# Designing a nanobody against an allene oxide cyclase barrel-like protein

The target is an allene oxide cyclase barrel-like domain-containing protein from Actinomycetes.

Target sequence: MAEDKVMKFVAKPINREVFKNGSSETNIGDRSLFTHALFRDGEEVGFDGGACTVVRIEDDGRYYILCNVSMMLPEGTIAFQTFVEEVFPPPPFYAAITGGTGEYRGISGEMHIDPASPDTHYYTLYLD

Starting nanobody, numbered sequentially along the chain: EVQLVESGGGLVQAGGSLRLSCVASGITFGFDILAWYRQPPGNERDWVATIMGKIKKYADSVKGRFTVSRDNAKNTLYLQMNSLEPEDTATYYCWDNYIMIWGQGTLVTVSS

A model of the two together, with the target as the first chain:
Amino acid sequence: MAEDKVMKFVAKPINREVFKNGSSETNIGDRSLFTHALFRDGEEVGFDGGACTVVRIEDDGRYYILCNVSMMLPEGTIAFQTFVEEVFPPPPFYAAITGGTGEYRGISGEMHIDPASPDTHYYTLYLD
Amino acid sequence: EVQLVESGGGLVQAGGSLRLSCVASGITFGFDILAWYRQPPGNERDWVATIMGKIKKYADSVKGRFTVSRDNAKNTLYLQMNSLEPEDTATYYCWDNYIMIWGQGTLVTVSS
């Protein structure tokens, strides 16, 4: 039963495109669009797509991004959202599971994301 | 074709200094998040330093000894490495987080 409440994926970046509202500095509204290949138990099962937008910049140049992502899987989709400071390398962080479709209808909980390397990220979903 | 080419590696005695360069061709670095990683022999690639706009960050093991910088006119990322220790021996790679490409690396060997 506890295992039925946890789902794990490996996410591998496919592409990223960055849009800047200015020439040299980080600006409110700067955004990145991205996709990852998703693996479950070593087998590629789908992909996700998402966007992060800069929504707040501090006087010292630190800035915060709002991110929305949806995973496309054989059983349906799972959506999640997070609001974090952008740091590189990024530390592990949590996102809220905001919903799902298909067999994931009614899904809720939170998601741990470990961007362990530029090539490999680990997703762990803790479901209610 | 987009390429990142690292250079400046070599053999140096402990306590010495080296300056590594990473030159991009086929693209302009601009304001991409840029980082240095290193891979010690037989080990995984470890993060070393990041330059992100005006923000510079360093792994604890290199703070105070290494400095990351960039020269936009030369489309080049730099890593100034001072007070080198044998533990700094590794192949050093640059990473551009926008284009998601590694260079081929440059070998740094620090002898006792």

All structures and binding changes here are computed predictions, not measurements.

1. The binder's Met100, in CDR3, rests against the target's Pro13, Asn15 and Arg16. Hypothetically, would Met100Leu make binding worse or better? Far worse, by prediction. Leucine loses Pro13, and the binder's Ala35, Tyr37 and Thr50 lose contacts with target Phe88, although its Met52 gains one. A shorter, branched side chain probably fits this strand less well and unsettles the neighbouring interface.

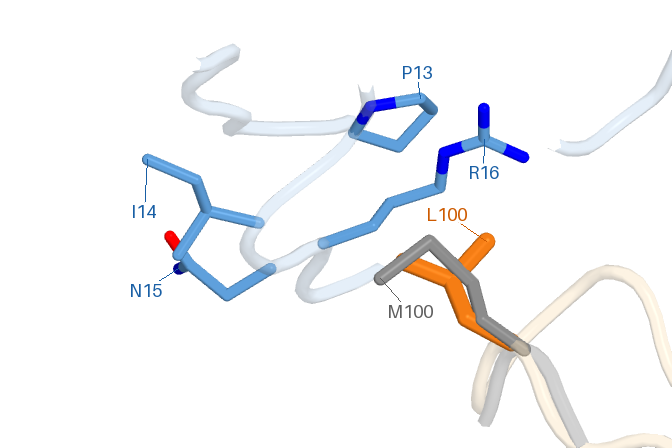
Met100Leu beside target Pro13, Asn15 and Arg16, with the old side chain gray, the new one orange and target residues blue. Throughout, dashed lines are the polar contacts of just the one model drawn; some don't hold up in repeat predictions, and the text doesn't count them.

2. The binder's Ile33, in CDR1, touches target Phe88, and its Tyr98, in CDR3, touches Val18. What verdict would you give Ile33Leu with Tyr98Phe? Very unfavourable; predicted binding drops sharply. No reliable bound arrangement emerges, so contacts cannot tell us whether the altered branching or the missing hydroxyl matters.

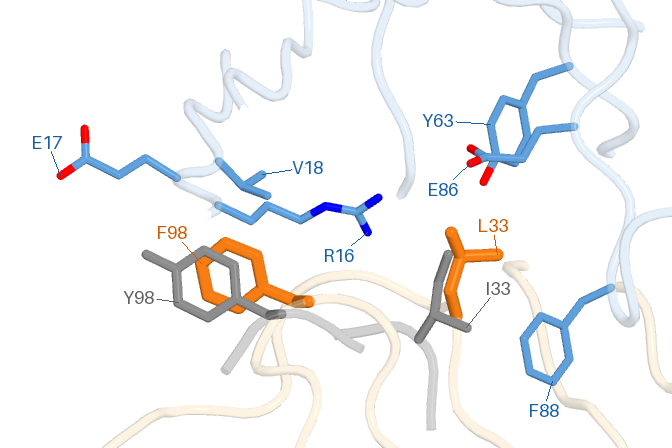
Ile33Leu and Tyr98Phe with target Val18, Tyr63 and Phe88.

3. The binder's Phe31, in CDR1, lies against target Ser23 and Ser24, while its Met52, in CDR2, grazes Tyr63 and Glu86 through Phe88. Might the Phe31Ser, Met52Gln variant bind more poorly? Yes, poorer binding is expected. Ser31 hydrogen-bonds to Ser24 and Thr26, and Gln52 to the Gly61 backbone. These bonds may not repay the loss of nonpolar bulk, since polar groups must shed water to form them.

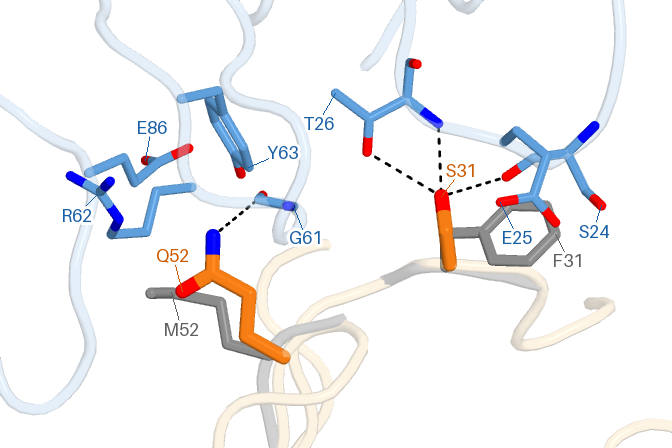
Phe31Ser and Met52Gln near target Ser24, Thr26 and Gly61, with the old binder overlaid on the new pose.

4. In CDR3, the binder's Trp95 contacts target Phe88 and Pro118, and its Asn97 also meets Phe88. Would Trp95Phe with Asn97Leu help or hurt? The pair is predicted to hurt badly. Leu97 still touches Phe88, but Phe95 reaches only Pro118, and the binder's Ala35, Tyr37 and Thr50 lose contacts with Phe88. The smaller ring may leave the pocket around Phe88 incomplete, though either mutation could be responsible.

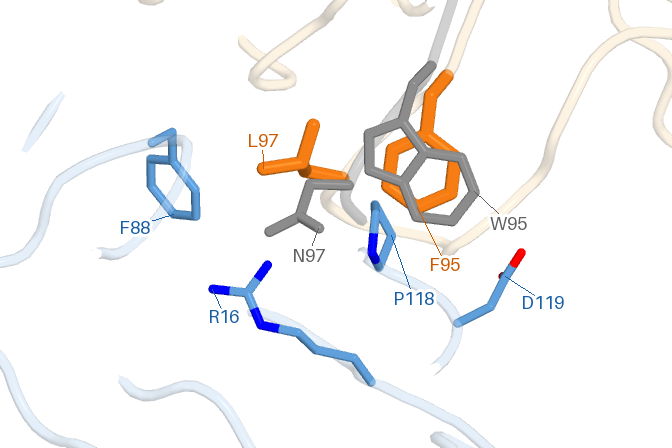
Trp95Phe and Asn97Leu with target Arg16, Phe88 and Pro118.

5. The binder's Ile33 sits against target Phe88, and its Lys54, in CDR2, only brushes Glu25. How would you judge Ile33Asn with Lys54Arg? Very unfavourable; computed binding falls steeply. The complex is too uncertain to inspect. A polar amide plausibly suits Phe88 less than isoleucine does, but the two mutations cannot be separated.

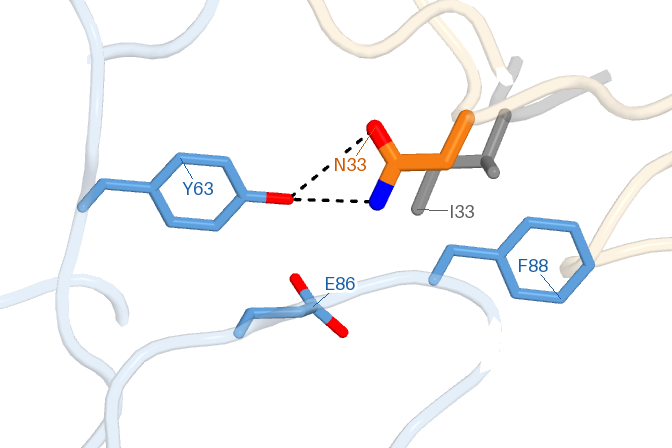
Ile33Asn with target Tyr63, Glu86 and Phe88.

6. Might Ile33Pro alone, at that same contact with target Phe88, weaken binding? Yes, weaker binding is expected. Proline still touches Phe88, and the binder's Gly53 and Asn97 gain hydrogen bonds to Glu25 and Arg16. Yet while its Met52 reaches Phe88, its Ala35, Tyr37 and Trp95 all lose that ring. Proline's constrained backbone may reshape the pocket.

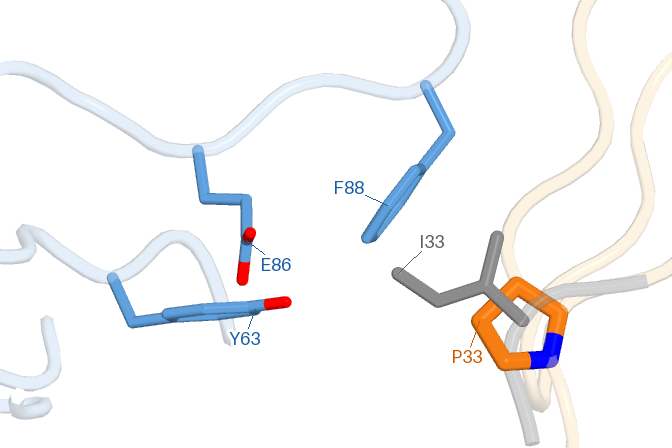
Ile33Pro beside target Tyr63, Glu86 and Phe88.

7. The binder's Thr50, in CDR2, touches target Phe88 and hydrogen-bonds to its backbone, while its Asn97 also touches that residue. Would Thr50Ile with Asn97Gln make binding worse or better? Much worse, the prediction says. Ile50 keeps the packing but has no hydroxyl for the bond, and Gln97 bonds to Glu86 instead of meeting Phe88. The binder shifts, pulling its framework Tyr37 off Phe88 and Pro118 and its Trp47 off Pro89. Both mutations may loosen the anchorage.

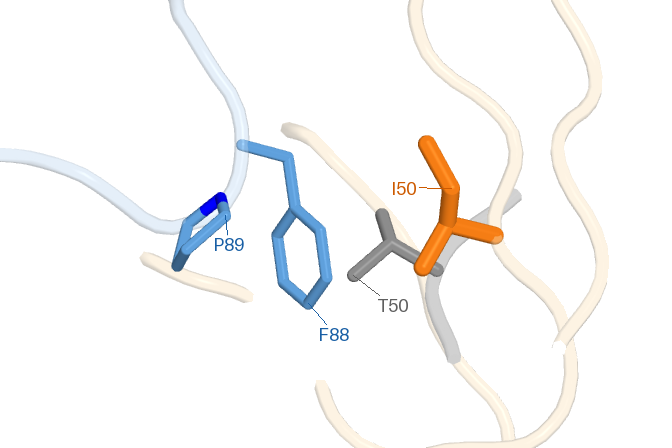
Thr50Ile with target Phe88 and Pro89.

8. What is your verdict on Tyr98Thr, where the binder's tyrosine leans on target Val18? Neutral; predicted binding is about flat. Threonine still reaches Val18, and the binder's Lys57 gains a hydrogen bond to the Phe88 backbone. An aromatic ring seems unnecessary here, but with no clear gain the starting design remains the running best.

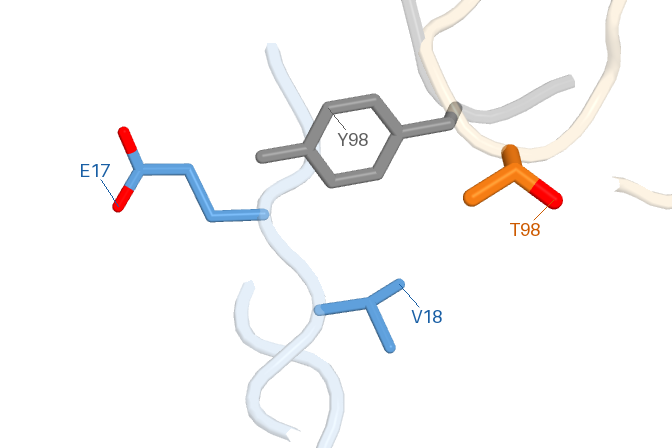
Tyr98Thr beside target Glu17 and Val18.

9. Consider again the binder's Ile33 on target Phe88 and its Tyr98 on Val18. Might the Ile33Tyr, Tyr98Asn variant bind more poorly? Yes, far poorer binding is expected. No dependable pose is found. Since position 98 accepts threonine, crowding by Tyr33 is a reasonable suspicion, though unproven.

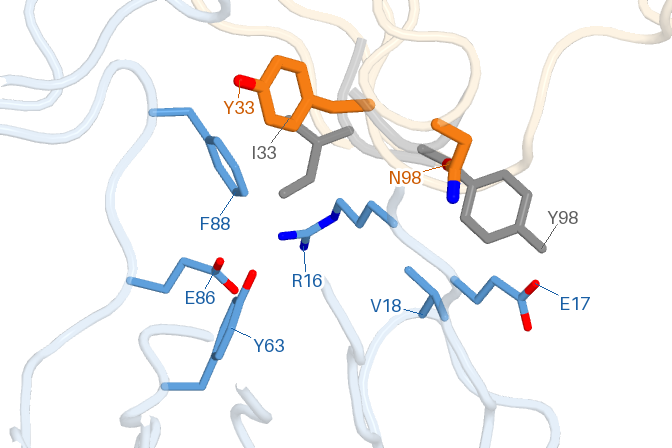
Ile33Tyr and Tyr98Asn with target Val18, Tyr63 and Phe88.

10. Hypothetically, would Ile33Met by itself, next to target Phe88, be worse or better? Far worse, as modelled. Again the binder finds no convincing placement. Methionine is nonpolar too, so the position probably depends on isoleucine's compact, branched shape.

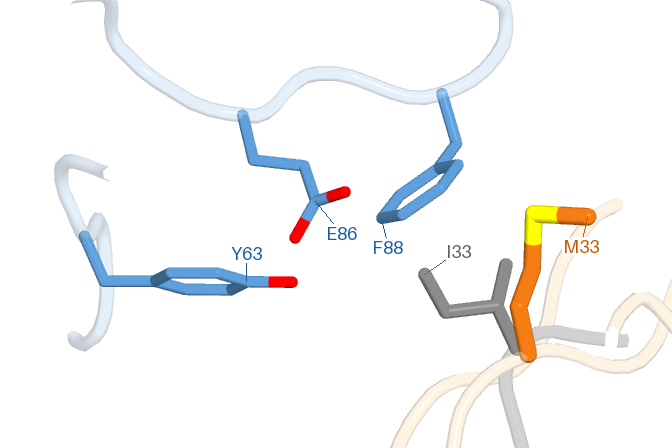
Ile33Met near target Tyr63, Glu86 and Phe88.

11. The binder's Ile55, in CDR2, skims target Gly61 and Arg62, and its Tyr98 meets Val18. What verdict would you give Ile55Phe with Tyr98Phe? Strongly unfavourable; predicted binding plunges. There is no trustworthy structure to explain why. Both designs containing Tyr98Phe fare badly, but each carries another mutation.

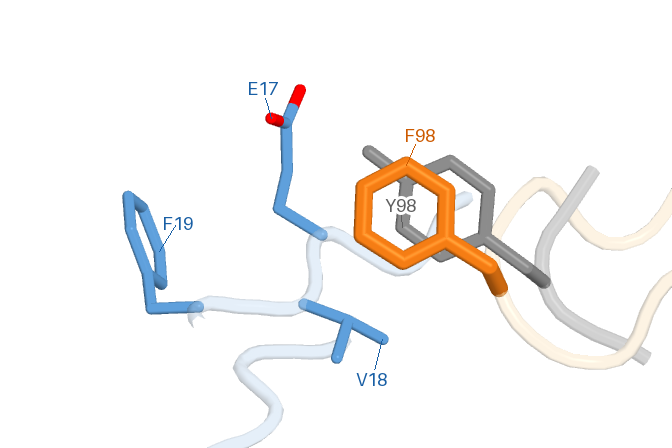
Tyr98Phe with target Glu17, Val18 and Phe19.

12. In CDR2, the binder's Thr50 bonds to the target's Phe88 backbone, and its Lys57 lies against Val87. Might Thr50Tyr with Lys57Arg lower affinity? Yes, lower affinity is expected. Tyr50 touches Phe88 without the hydrogen bond, Arg57 hardly reaches it, and the binder's Ala35, Tyr37 and Trp95 lose it. The bulky tyrosine may push Phe88 out of its pocket.

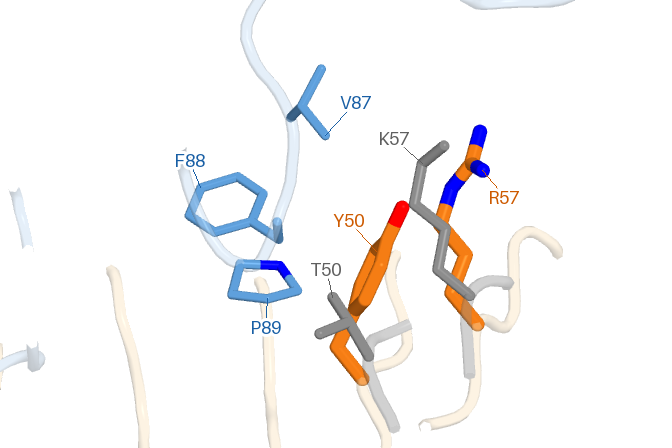
Thr50Tyr and Lys57Arg with target Val87, Phe88 and Pro89.

13. The binder's Ile55 makes only glancing contact with target Gly61 and Arg62. Would Ile55Arg make binding worse or better? Better, by prediction. Arginine lies along Arg62 and forms a salt bridge with Glu85, while the binder's Met52 settles onto Glu86 and Val87. Its length and positive charge apparently reach an acid that isoleucine leaves unused. This design becomes the running best.

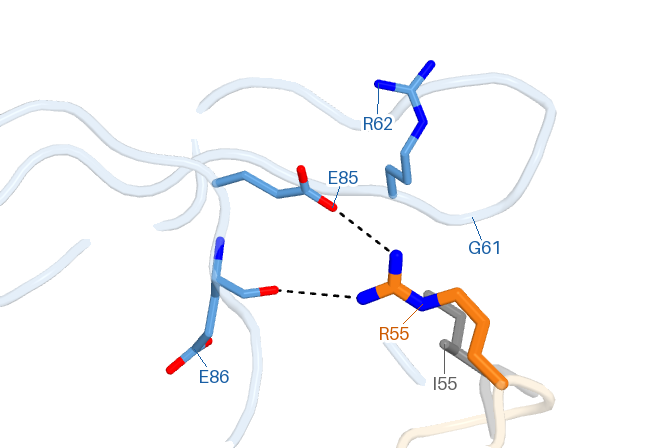
Ile55Arg with target Gly61, Arg62 and Glu85.

14. The binder's Lys57 now only grazes target Val87 and Phe88, and its Asn97 touches Phe88. How would you rate Lys57Arg with Asn97Asp? Favourable; predicted binding goes up. Arg57 hydrogen-bonds to the Phe88 backbone. Asp97, much like asparagine in shape, keeps the Phe88 contact and adds a salt bridge with Arg16. Either may supply the gain, and Arg57's earlier poor showing may reflect its partner, Tyr50. Both mutations join Arg55 in the running best.

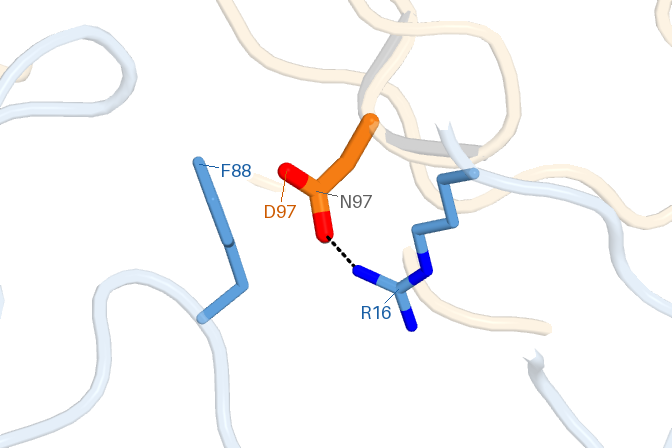
Asn97Asp with target Arg16 and Phe88.

15. The binder's Ile33 touches target Phe88, and its Arg57 bonds to that residue's backbone. Might the Ile33Met, Arg57Val variant bind more poorly? Yes, much poorer binding is expected. Met33 keeps its contact, but valine's side chain cannot hydrogen-bond and scarcely reaches Phe88. The binder's Thr50 loses its bond too, and its Met52 leaves Glu86 and Val87. Ile33Met is damaging alone in design 10, so valine's share is unclear.

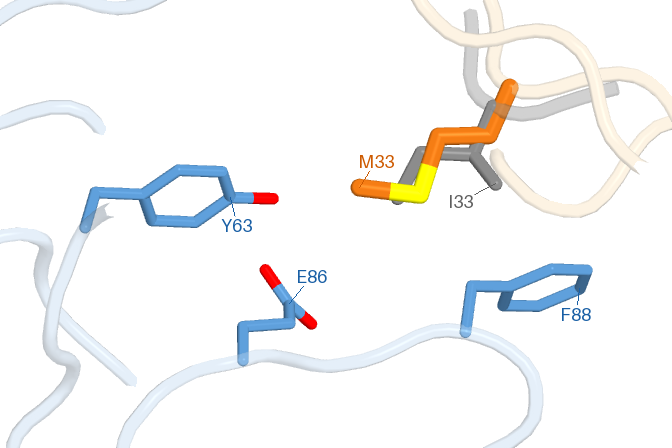
Ile33Met with target Tyr63, Glu86 and Phe88.

16. The binder's Arg55 rests on target Arg62 and pairs with Glu85. Would Arg55Tyr strengthen or weaken binding? It is predicted to weaken it. Tyrosine holds no lasting contact with the target, which suggests that this position rewards charge and flexible reach more than bulk.

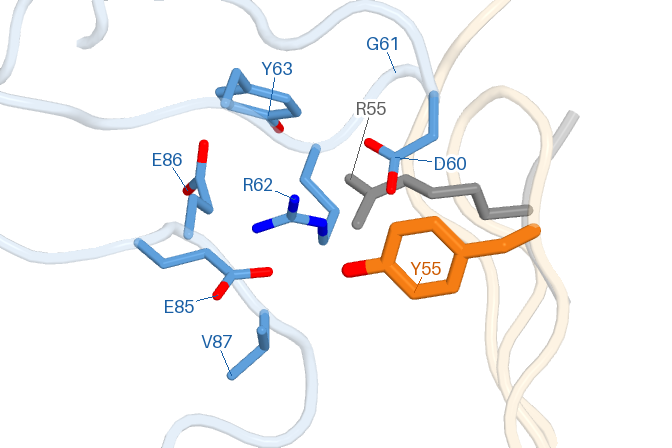
Arg55Tyr with target Arg62 and Glu85.

17. The binder's Arg57 bonds to the target's Phe88 backbone, and its Met100 now spans Pro13 through Arg16. What verdict would you give Arg57Gly with Met100His? Very unfavourable; computed binding drops a long way. Glycine makes no stable contact, the binder's Thr50 loses its hydrogen bond, and histidine keeps only Pro13 and Arg16. Two separate footholds appear to erode together.

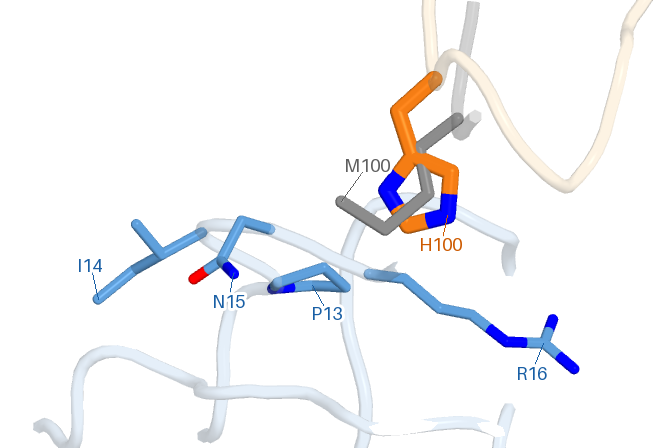
Met100His beside target Pro13, Ile14, Asn15 and Arg16.

18. The binder's Phe31 now lies on target Ser24 and Glu25, and its Thr50 bonds to the Phe88 backbone. Might Phe31Trp with Thr50Ile bind more poorly? Yes, far poorer binding is expected. Trp31 keeps the same partners, while Ile50 touches Phe88 and Pro89 without the hydrogen bond. Every replacement of Thr50 loses that bond and fares worse, implicating the hydroxyl, though none is tested alone.

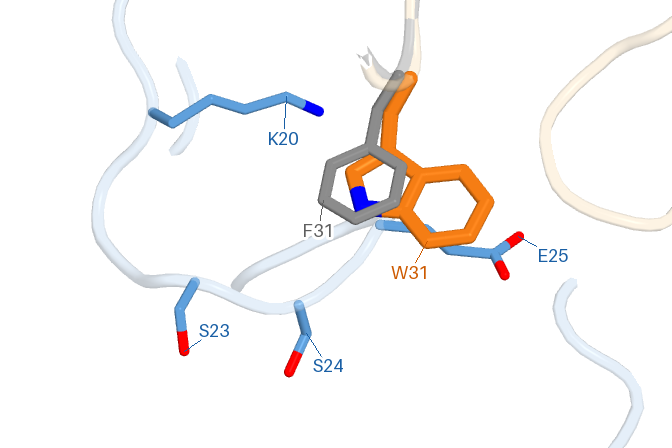
Phe31Trp with target Ser23, Ser24 and Glu25.

The overall best is design 14, carrying Ile55Arg, Lys57Arg and Asn97Asp. Its modelled interface is confident, and it is predicted to bind far better than the start.

Final sequence: EVQLVESGGGLVQAGGSLRLSCVASGITFGFDILAWYRQPPGNERDWVATIMGKRKRYADSVKGRFTVSRDNAKNTLYLQMNSLEPEDTATYYCWDDYIMIWGQGTLVTVSS

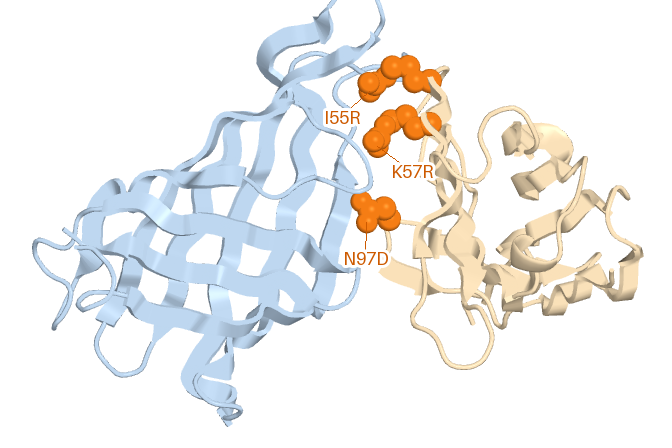
The final complex, with the target pale blue, the binder pale orange and side chains that differ from the start as orange spheres.

What does this target want? The predictions favor a snug pocket for its Phe88, lined by the binder's Ile33, Ala35, Tyr37, Thr50 and Trp95, with Thr50 and Arg57 bonding to the Phe88 backbone. The binder's framework aromatics extend that surface, Trp47 over Pro89 and Tyr37 and Trp102 over Pro118. Around it, the predictions favor complementary charges, binder Arg55 for target Glu85 and Asp97 for Arg16, along with flexible Met100 on the strand from Pro13 to Arg16. The binder's Phe31 and Met52 seem worth keeping, while position 98 tolerates threonine. The predictions disfavor replacing Ile33 or Met100, even with other nonpolar residues, removing the Thr50 hydroxyl, and gaining peripheral contacts at the expense of the hold on Phe88.